# Designing a minibinder for a MerR family regulator

The target is a MerR family transcriptional regulator from Ligilactobacillus equi.

Target sequence: MESMSKGDFILEKNPTFSIVENLNISIGDISDLTKVSPRQLRYWEEKGYIHPQKCSHESKQRKYSLYTLIKVFHVKQFLDEGFTLKVAVQKAEEKKQKRMAIGSFFKERAEVEVITLADQSYQIDFGLSDDGEYQVLGIVNQTGVSLKVLPRQEN

Starting binder sequence: GRSREDEERERRRKERRRAEEREALRKLAKLVLRRMKQNGLNVNNPEDQEIFEQVFLLVAFIMGDDDPELFEEYMEIAKRILEEFRR

Computed backbone of the complex, before any changes:
């Protein structure tokens, strides 16, 4: 049975998210990366702490998302710190949700532009304030990070 | 306060955790590159290289703490693995 077509990673409007969703991470990959045994991973799945990704009908093996891999990684770290499994899972999920919330904010409100050439600066356009009165910009360069709040340009 | 022994033990634990993160990121970058290749992408193509970089930006953001220097370190690891993969 053939794998997914070559175009699955290229044809999406946002190819980065398409690749992330289609990494086809196996339980063996998770085990190798996180040092959690496949037996432990199956137990965590039985307990509802992790979930397989819905994959194409061509694959009979369970596959997992990148987000699940990272969750397992953090659960392992919290277990190594001495937390119980239930608490480690709760902490890993909270960490993931915080990062995803921040990521969603940037996805919705920020575009990164390279303000080159001499200093490798980046401009992040956060858009308008909620009242529509101000443009909010982030500047990242070698000297640091700054915010600029400018009156909205009517042109 | 805290003894010097407690402070040193906490420092060693933090450094070991960061070393584990770096090794996991190395392995993850290799996995991503293998999956991209298996799906017909060629990271010698600048467009496909940019896709890899964007995927790893997301990975580094999710895995990193709130430390910008760690984020930059993680992106450097990904870039080095990309160069090794091209050879």

All structures and binding outcomes here are computed predictions, not laboratory measurements.

## Design 1

Problem: The starting binder is the first parent. How does it respond to p.Arg35Lys + p.Phe61Gly, in helices 1 and 2?

Solution: Predicted affinity decreases. Lys35 still touches target Leu23, but lacks arginine's hydrogen bond to that residue's backbone and its salt bridge to target Asp29. Gly61 gives up the ring that lies against target Arg99 and Ile102. Either substitution could be responsible.

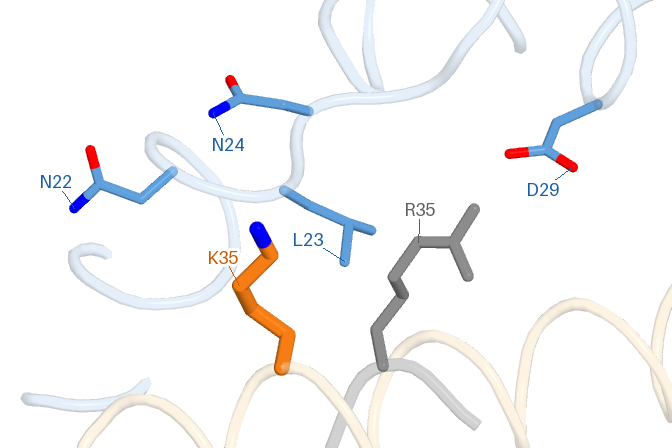
Substitution p.Arg35Lys near target Leu23 and Asp29, with the old side chain gray, the new one orange and target residues blue. Each close-up shows one of several predicted models, with close polar atoms joined by dashes; some don't hold up in repeat predictions, and the text doesn't count them.

## Design 2

Problem: What follows from p.Glu21Pro + p.Leu58Ile, in helices 1 and 2?

Solution: Predicted binding is weaker than the parent's. Pro21 keeps the contact with target Phe73, though proline can disrupt a helix. Leu58 rests on target Val20, whereas Ile58, branched nearer its backbone, only grazes that patch. The two effects cannot be separated.

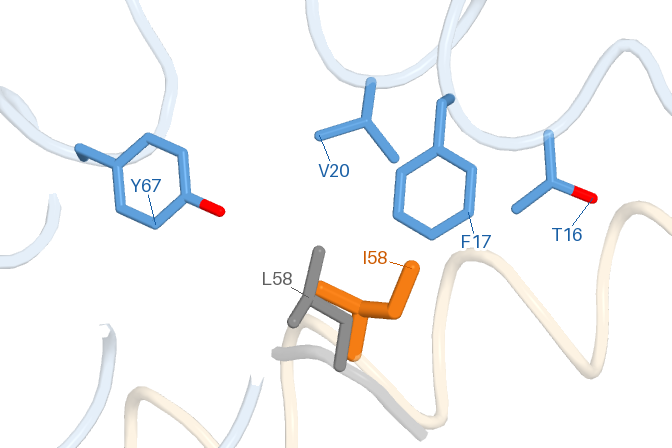
Substitution p.Leu58Ile near target Thr16, Phe17, Val20 and Tyr67.

## Design 3

Problem: How does p.Ala24Glu, in helix 1, compare with the parent?

Solution: It is inferior by the score. Both side chains touch target Phe73, but the salt bridges from binder Arg17 and Lys27 to target Glu81 and Asp32 disappear. A carboxylate probably suits this aromatic surface poorly.

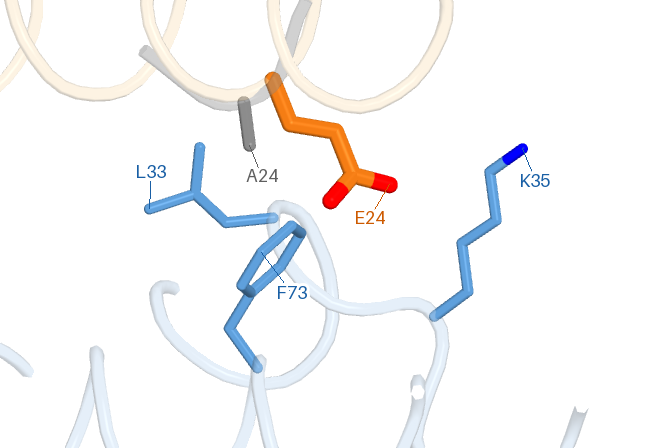
Substitution p.Ala24Glu near target Leu33, Lys35 and Phe73.

## Design 4

Problem: What does the charge reversal p.Arg26Glu do in helix 1?

Solution: Predicted affinity increases, and this design becomes the parent. Neither residue contacts the target steadily. However, binder Glu23 gains a salt bridge to target Lys35, and binder Lys27 no longer sits near that positive charge. A more negative stretch of helix may accommodate the target's lysine better.

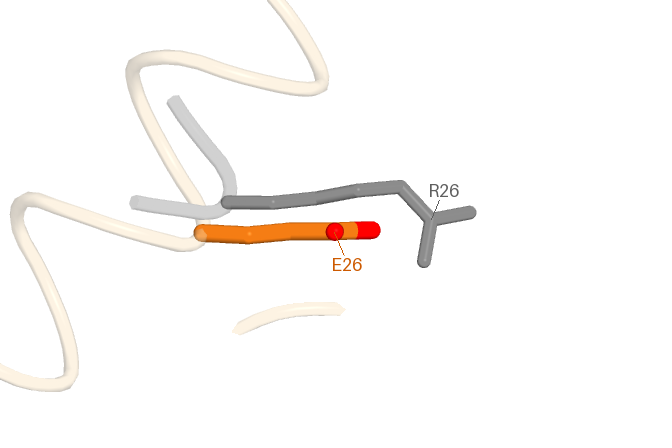
Substitution p.Arg26Glu, with no target residue near enough to draw.

## Design 5

Problem: What happens with p.Leu31Tyr + p.Arg35Glu, both in helix 1?

Solution: The pair weakens predicted binding. Tyr31 retains leucine's contact with target Ile25 and also reaches Asp29. Glu35 loses the salt bridge to target Asp29 and the hydrogen bonds to the backbone of target Leu23 and Asn24. That loss is a plausible cause, although the tyrosine may contribute.

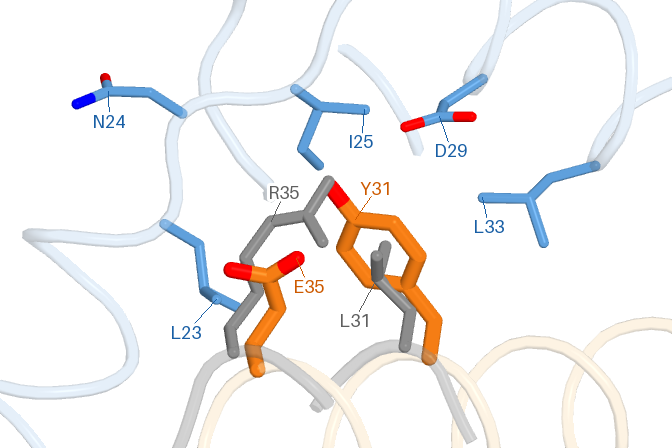
Substitutions p.Leu31Tyr + p.Arg35Glu near target Leu23, Asn24, Ile25 and Asp29.

## Design 6

Problem: How does p.Glu23Thr fare in helix 1?

Solution: Predicted affinity decreases. Threonine cannot keep the salt bridge to target Lys35, and binder Lys27 again approaches that like charge. Binder Arg17 also loses its pairing with target Glu81. This suggests that target Lys35 benefits from an acidic partner.

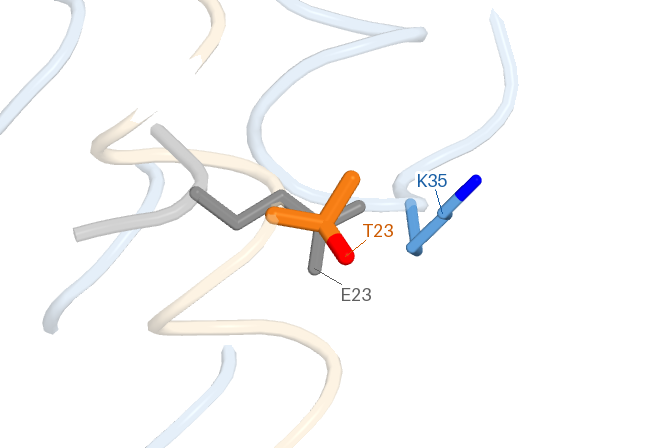
Substitution p.Glu23Thr beside target Lys35.

## Design 7

Problem: What is the effect of p.Gln54Trp in helix 2?

Solution: By the score, it is inferior to the parent. Tryptophan lies against target Thr16 but forfeits glutamine's hydrogen bond to it, while binder Lys27 loses its bond to the backbone of target Asp32. The bulky ring may disturb the binder's seating.

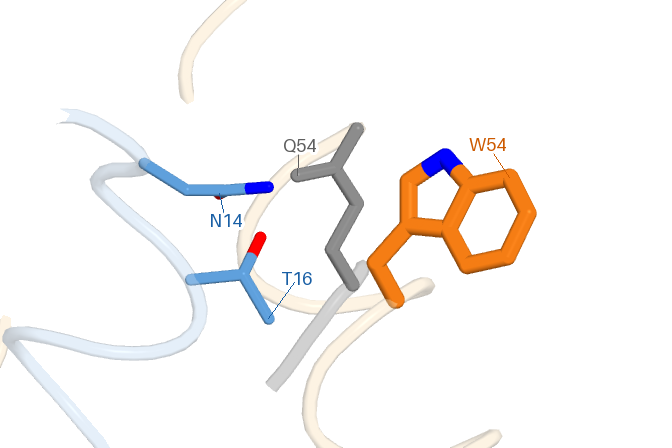
Substitution p.Gln54Trp near target Asn14 and Thr16.

## Design 8

Problem: What comes of removing a charge from helix 3 with p.Glu72Gln?

Solution: Predicted binding is weaker. Glu72 has no steady partner, whereas Gln72 touches target Gln142. Elsewhere, backbone-mediated hydrogen bonds from binder Lys27 and Phe61 to target Asp32 and Arg99 vanish. The local contact alone does not explain the decline.

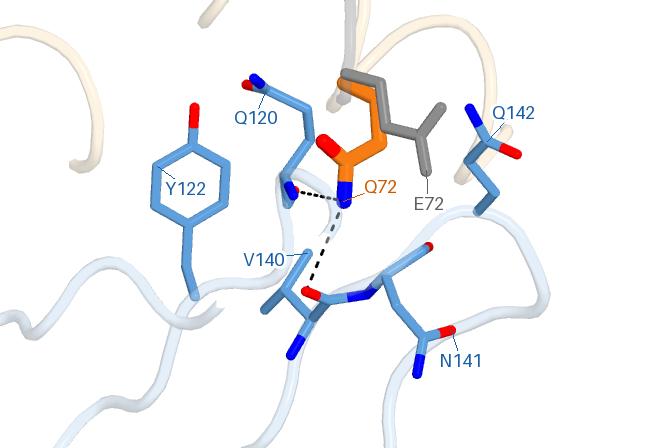
Substitution p.Glu72Gln near target Tyr122 and Gln142, with the old binder overlaid on the new pose.

## Design 9

Problem: How does the loop substitution p.Asp65Tyr perform?

Solution: Predicted binding is stronger, making this the new parent. A salt bridge to target Lys95 gives way to aromatic contact with target Phe73. The binder shifts, bringing its Val32 against target Leu66 and its Met36 against target Ile19 and Leu23. The added nonpolar contact apparently outweighs the lost salt bridges, which include those to target Glu81 and Lys35.

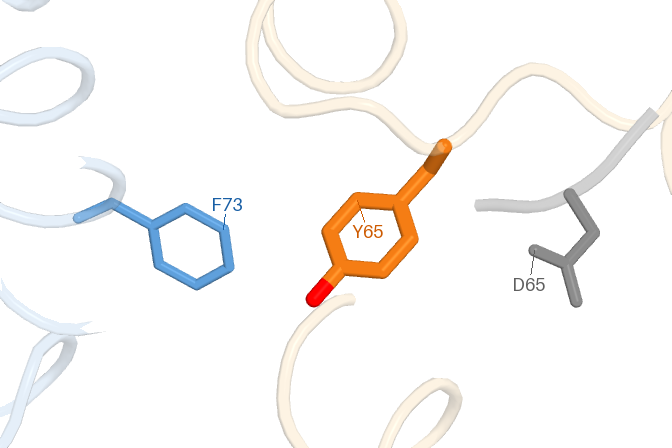
Substitution p.Asp65Tyr beside target Phe73, with the old binder overlaid on the new pose.

## Design 10

Problem: Where does p.Arg35Lys + p.Met63Leu, in helices 1 and 2, leave predicted affinity?

Solution: It decreases. Lys35 preserves the salt bridge to target Asp29 but sits near the like charge of target Lys63. Binder Leu63 still touches target Ile70 and Phe73, yet its backbone loses the hydrogen bond to target His74. Either seemingly conservative substitution may carry the cost.

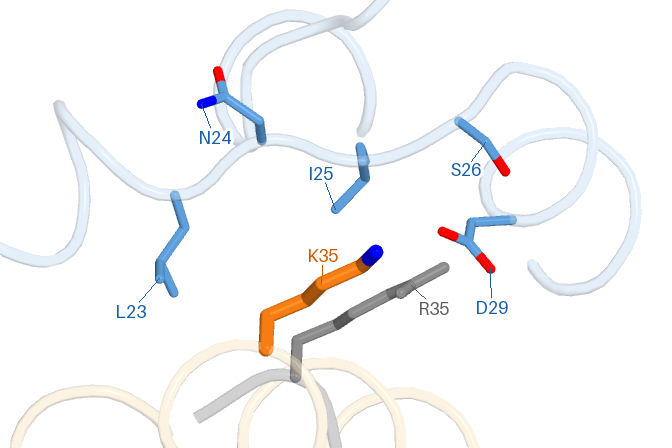
Substitution p.Arg35Lys near target Leu23, Ile25 and Asp29.

## Design 11

Problem: What does shortening a helix 2 side chain through p.Gln54Asn do?

Solution: Predicted affinity is essentially unchanged, and the parent stays. Asparagine only brushes target Thr16, losing the hydrogen bond, while binder Val59 gains contact with target Leu66. The bond seems dispensable, so tryptophan's earlier penalty may owe more to bulk.

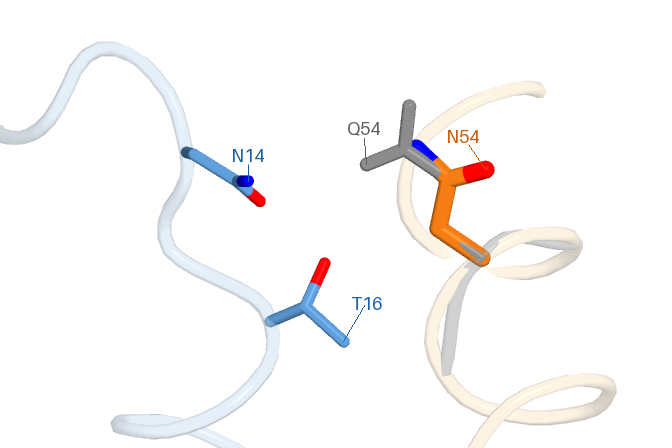
Substitution p.Gln54Asn near target Asn14 and Thr16.

## Design 12

Problem: What results from p.Ala24Phe + p.Tyr65Glu, in helix 1 and a loop?

Solution: The design is superior by the score, and both substitutions carry forward. Ala24 has no steady contact in the parent, but Phe24 nestles among target Leu33, Thr34, Leu69, Ile70 and Phe73. Glu65 leaves target Phe73 and merely skims Arg99. As the pose shifts, binder Arg17 regains target Glu81, while binder Val32 and Met36 lose the contacts gained in design 9.

Filling this largely hydrophobic patch with a ring probably drives the gain, consistent with glutamate's poor showing at position 24. Neither substitution is tested alone, however.

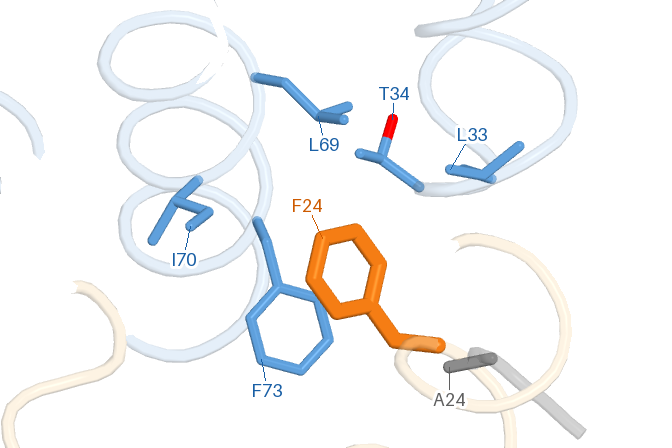
Substitution p.Ala24Phe among target Leu33, Thr34, Leu69, Ile70 and Phe73.

## Design 13

Problem: How does p.Glu5Arg + p.Leu41Tyr, in helix 1 and a loop, compare with the parent?

Solution: Predicted binding is similar, so neither is kept. Position 5 has no steady target contact with either charge. Tyr41 exchanges leucine's contacts with target Lys6 and Phe9 for target Ile19, perhaps an even trade.

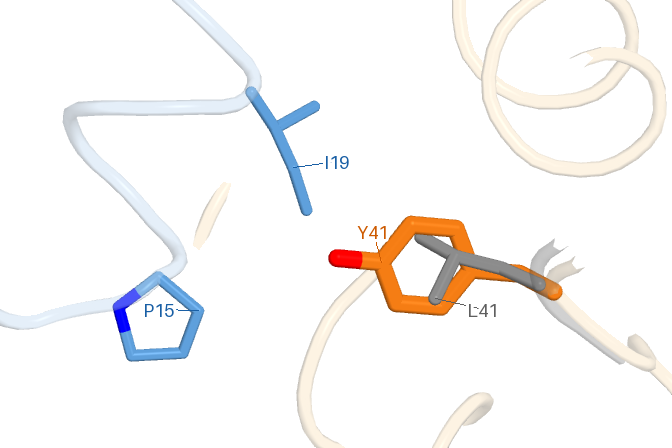
Substitution p.Leu41Tyr near target Pro15 and Ile19, with the old binder overlaid on the new pose.

## Design 14

Problem: What does p.Glu20Gln + p.Leu58Tyr do in helices 1 and 2?

Solution: Predicted affinity holds about level, and the parent remains. Gln20 replaces a like-charge approach to target Asp80 with hydrogen bonds to target Gln77 and Asp80, and touches Phe73. Tyr58 keeps contact with target Phe17 and Val20 and hydrogen-bonds to target Tyr67. The new bonds may only repay the cost of removing water from these polar groups.

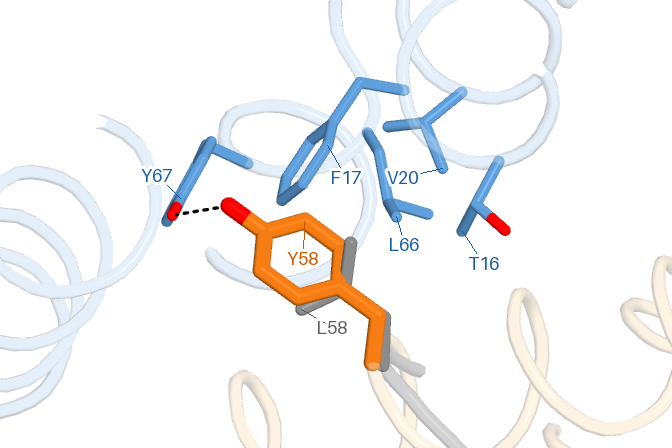
Substitution p.Leu58Tyr near target Phe17, Val20, Leu66 and Tyr67.

## Design 15

Problem: What happens when p.Asn39Ala trims a side chain in helix 1?

Solution: The design roughly ties with the parent by the score and is set aside. Ala39 loses asparagine's contact with target Phe9. New contacts may compensate: binder Met36 and Leu41 reach target Ile19, and binder Leu28 reaches target Leu69.

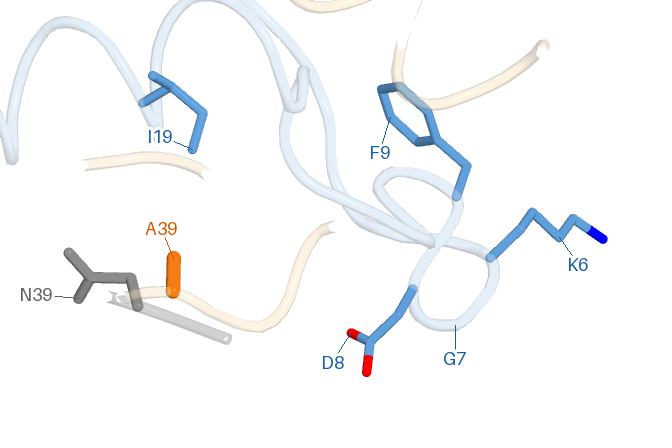
Substitution p.Asn39Ala near target Lys6, Phe9 and Ile19.

## Design 16

Problem: How does p.Leu58Tyr behave alone in helix 2?

Solution: Predicted binding hardly changes, and leucine stays. Tyrosine again covers target Phe17 and Val20 and hydrogen-bonds to target Tyr67. Leucine seems to supply the useful packing already.

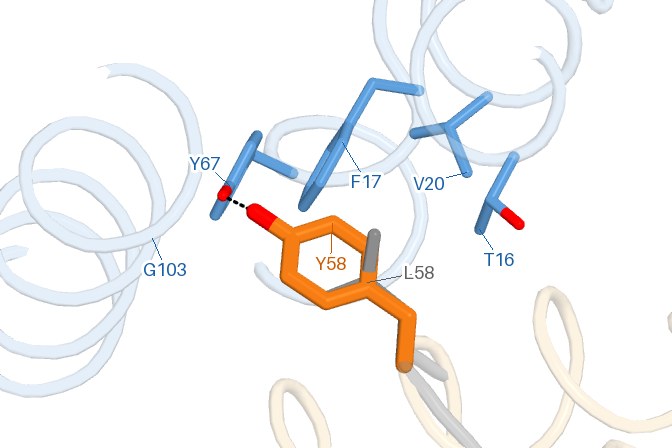
Substitution p.Leu58Tyr near target Phe17, Val20, Tyr67 and Gly103.

## Design 17

Problem: What is the effect of p.Lys27Leu in helix 1?

Solution: Predicted affinity is about the same, and the parent is retained. Leucine loses the hydrogen bond to the backbone of target Asp32 but still leans on target Leu33. Nonpolar contact, which lysine's long chain also offers, may suffice here.

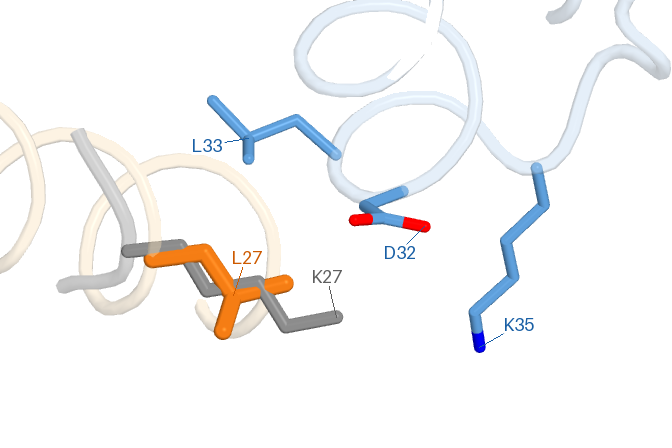
Substitution p.Lys27Leu near target Asp32, Leu33 and Lys35.

## What the predictions favor

Design 12 is the best overall, with far stronger predicted binding than the start and a confidently modelled interface. Relative to the start, it carries p.Ala24Phe + p.Arg26Glu + p.Asp65Glu.

Final binder sequence: GRSREDEERERRRKERRRAEEREFLEKLAKLVLRRMKQNGLNVNNPEDQEIFEQVFLLVAFIMGEDDPELFEEYMEIAKRILEEFRR

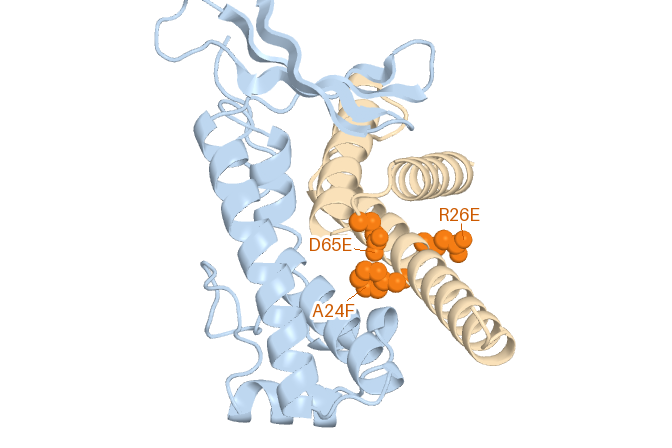
The final complex, with the target pale blue, the binder pale orange and side chains that differ from the start as orange spheres.

The predictions favor a hydrophobic center with an aromatic ring against target Phe73, supplied in the best design by binder Phe24. Binder Leu28, Val59, Ile62 and Met63 cover the adjoining surface around target Leu33, Leu66 and Ile70. Binder Val55 and either leucine or tyrosine at 58 cover target Val20, while binder Phe61 meets target Arg99 and Ile102.

Around this center, they favor complementary charges: binder Arg17 with target Glu81, binder Arg35 with target Asp29, and binder Glu23 with target Lys35, apparently helped by glutamate at binder position 26. Either glutamine or asparagine serves at binder position 54, and extra hydrogen bonds from positions 20 and 58 bring no clear predicted gain.

On the binder, the predictions argue against glutamate at 24, threonine at 23, tryptophan at 54 and glutamine at 72. With less certainty, because they appear only in pairs, they also disfavor replacing Arg35 or introducing Pro21, Tyr31, Ile58, Gly61 or Leu63.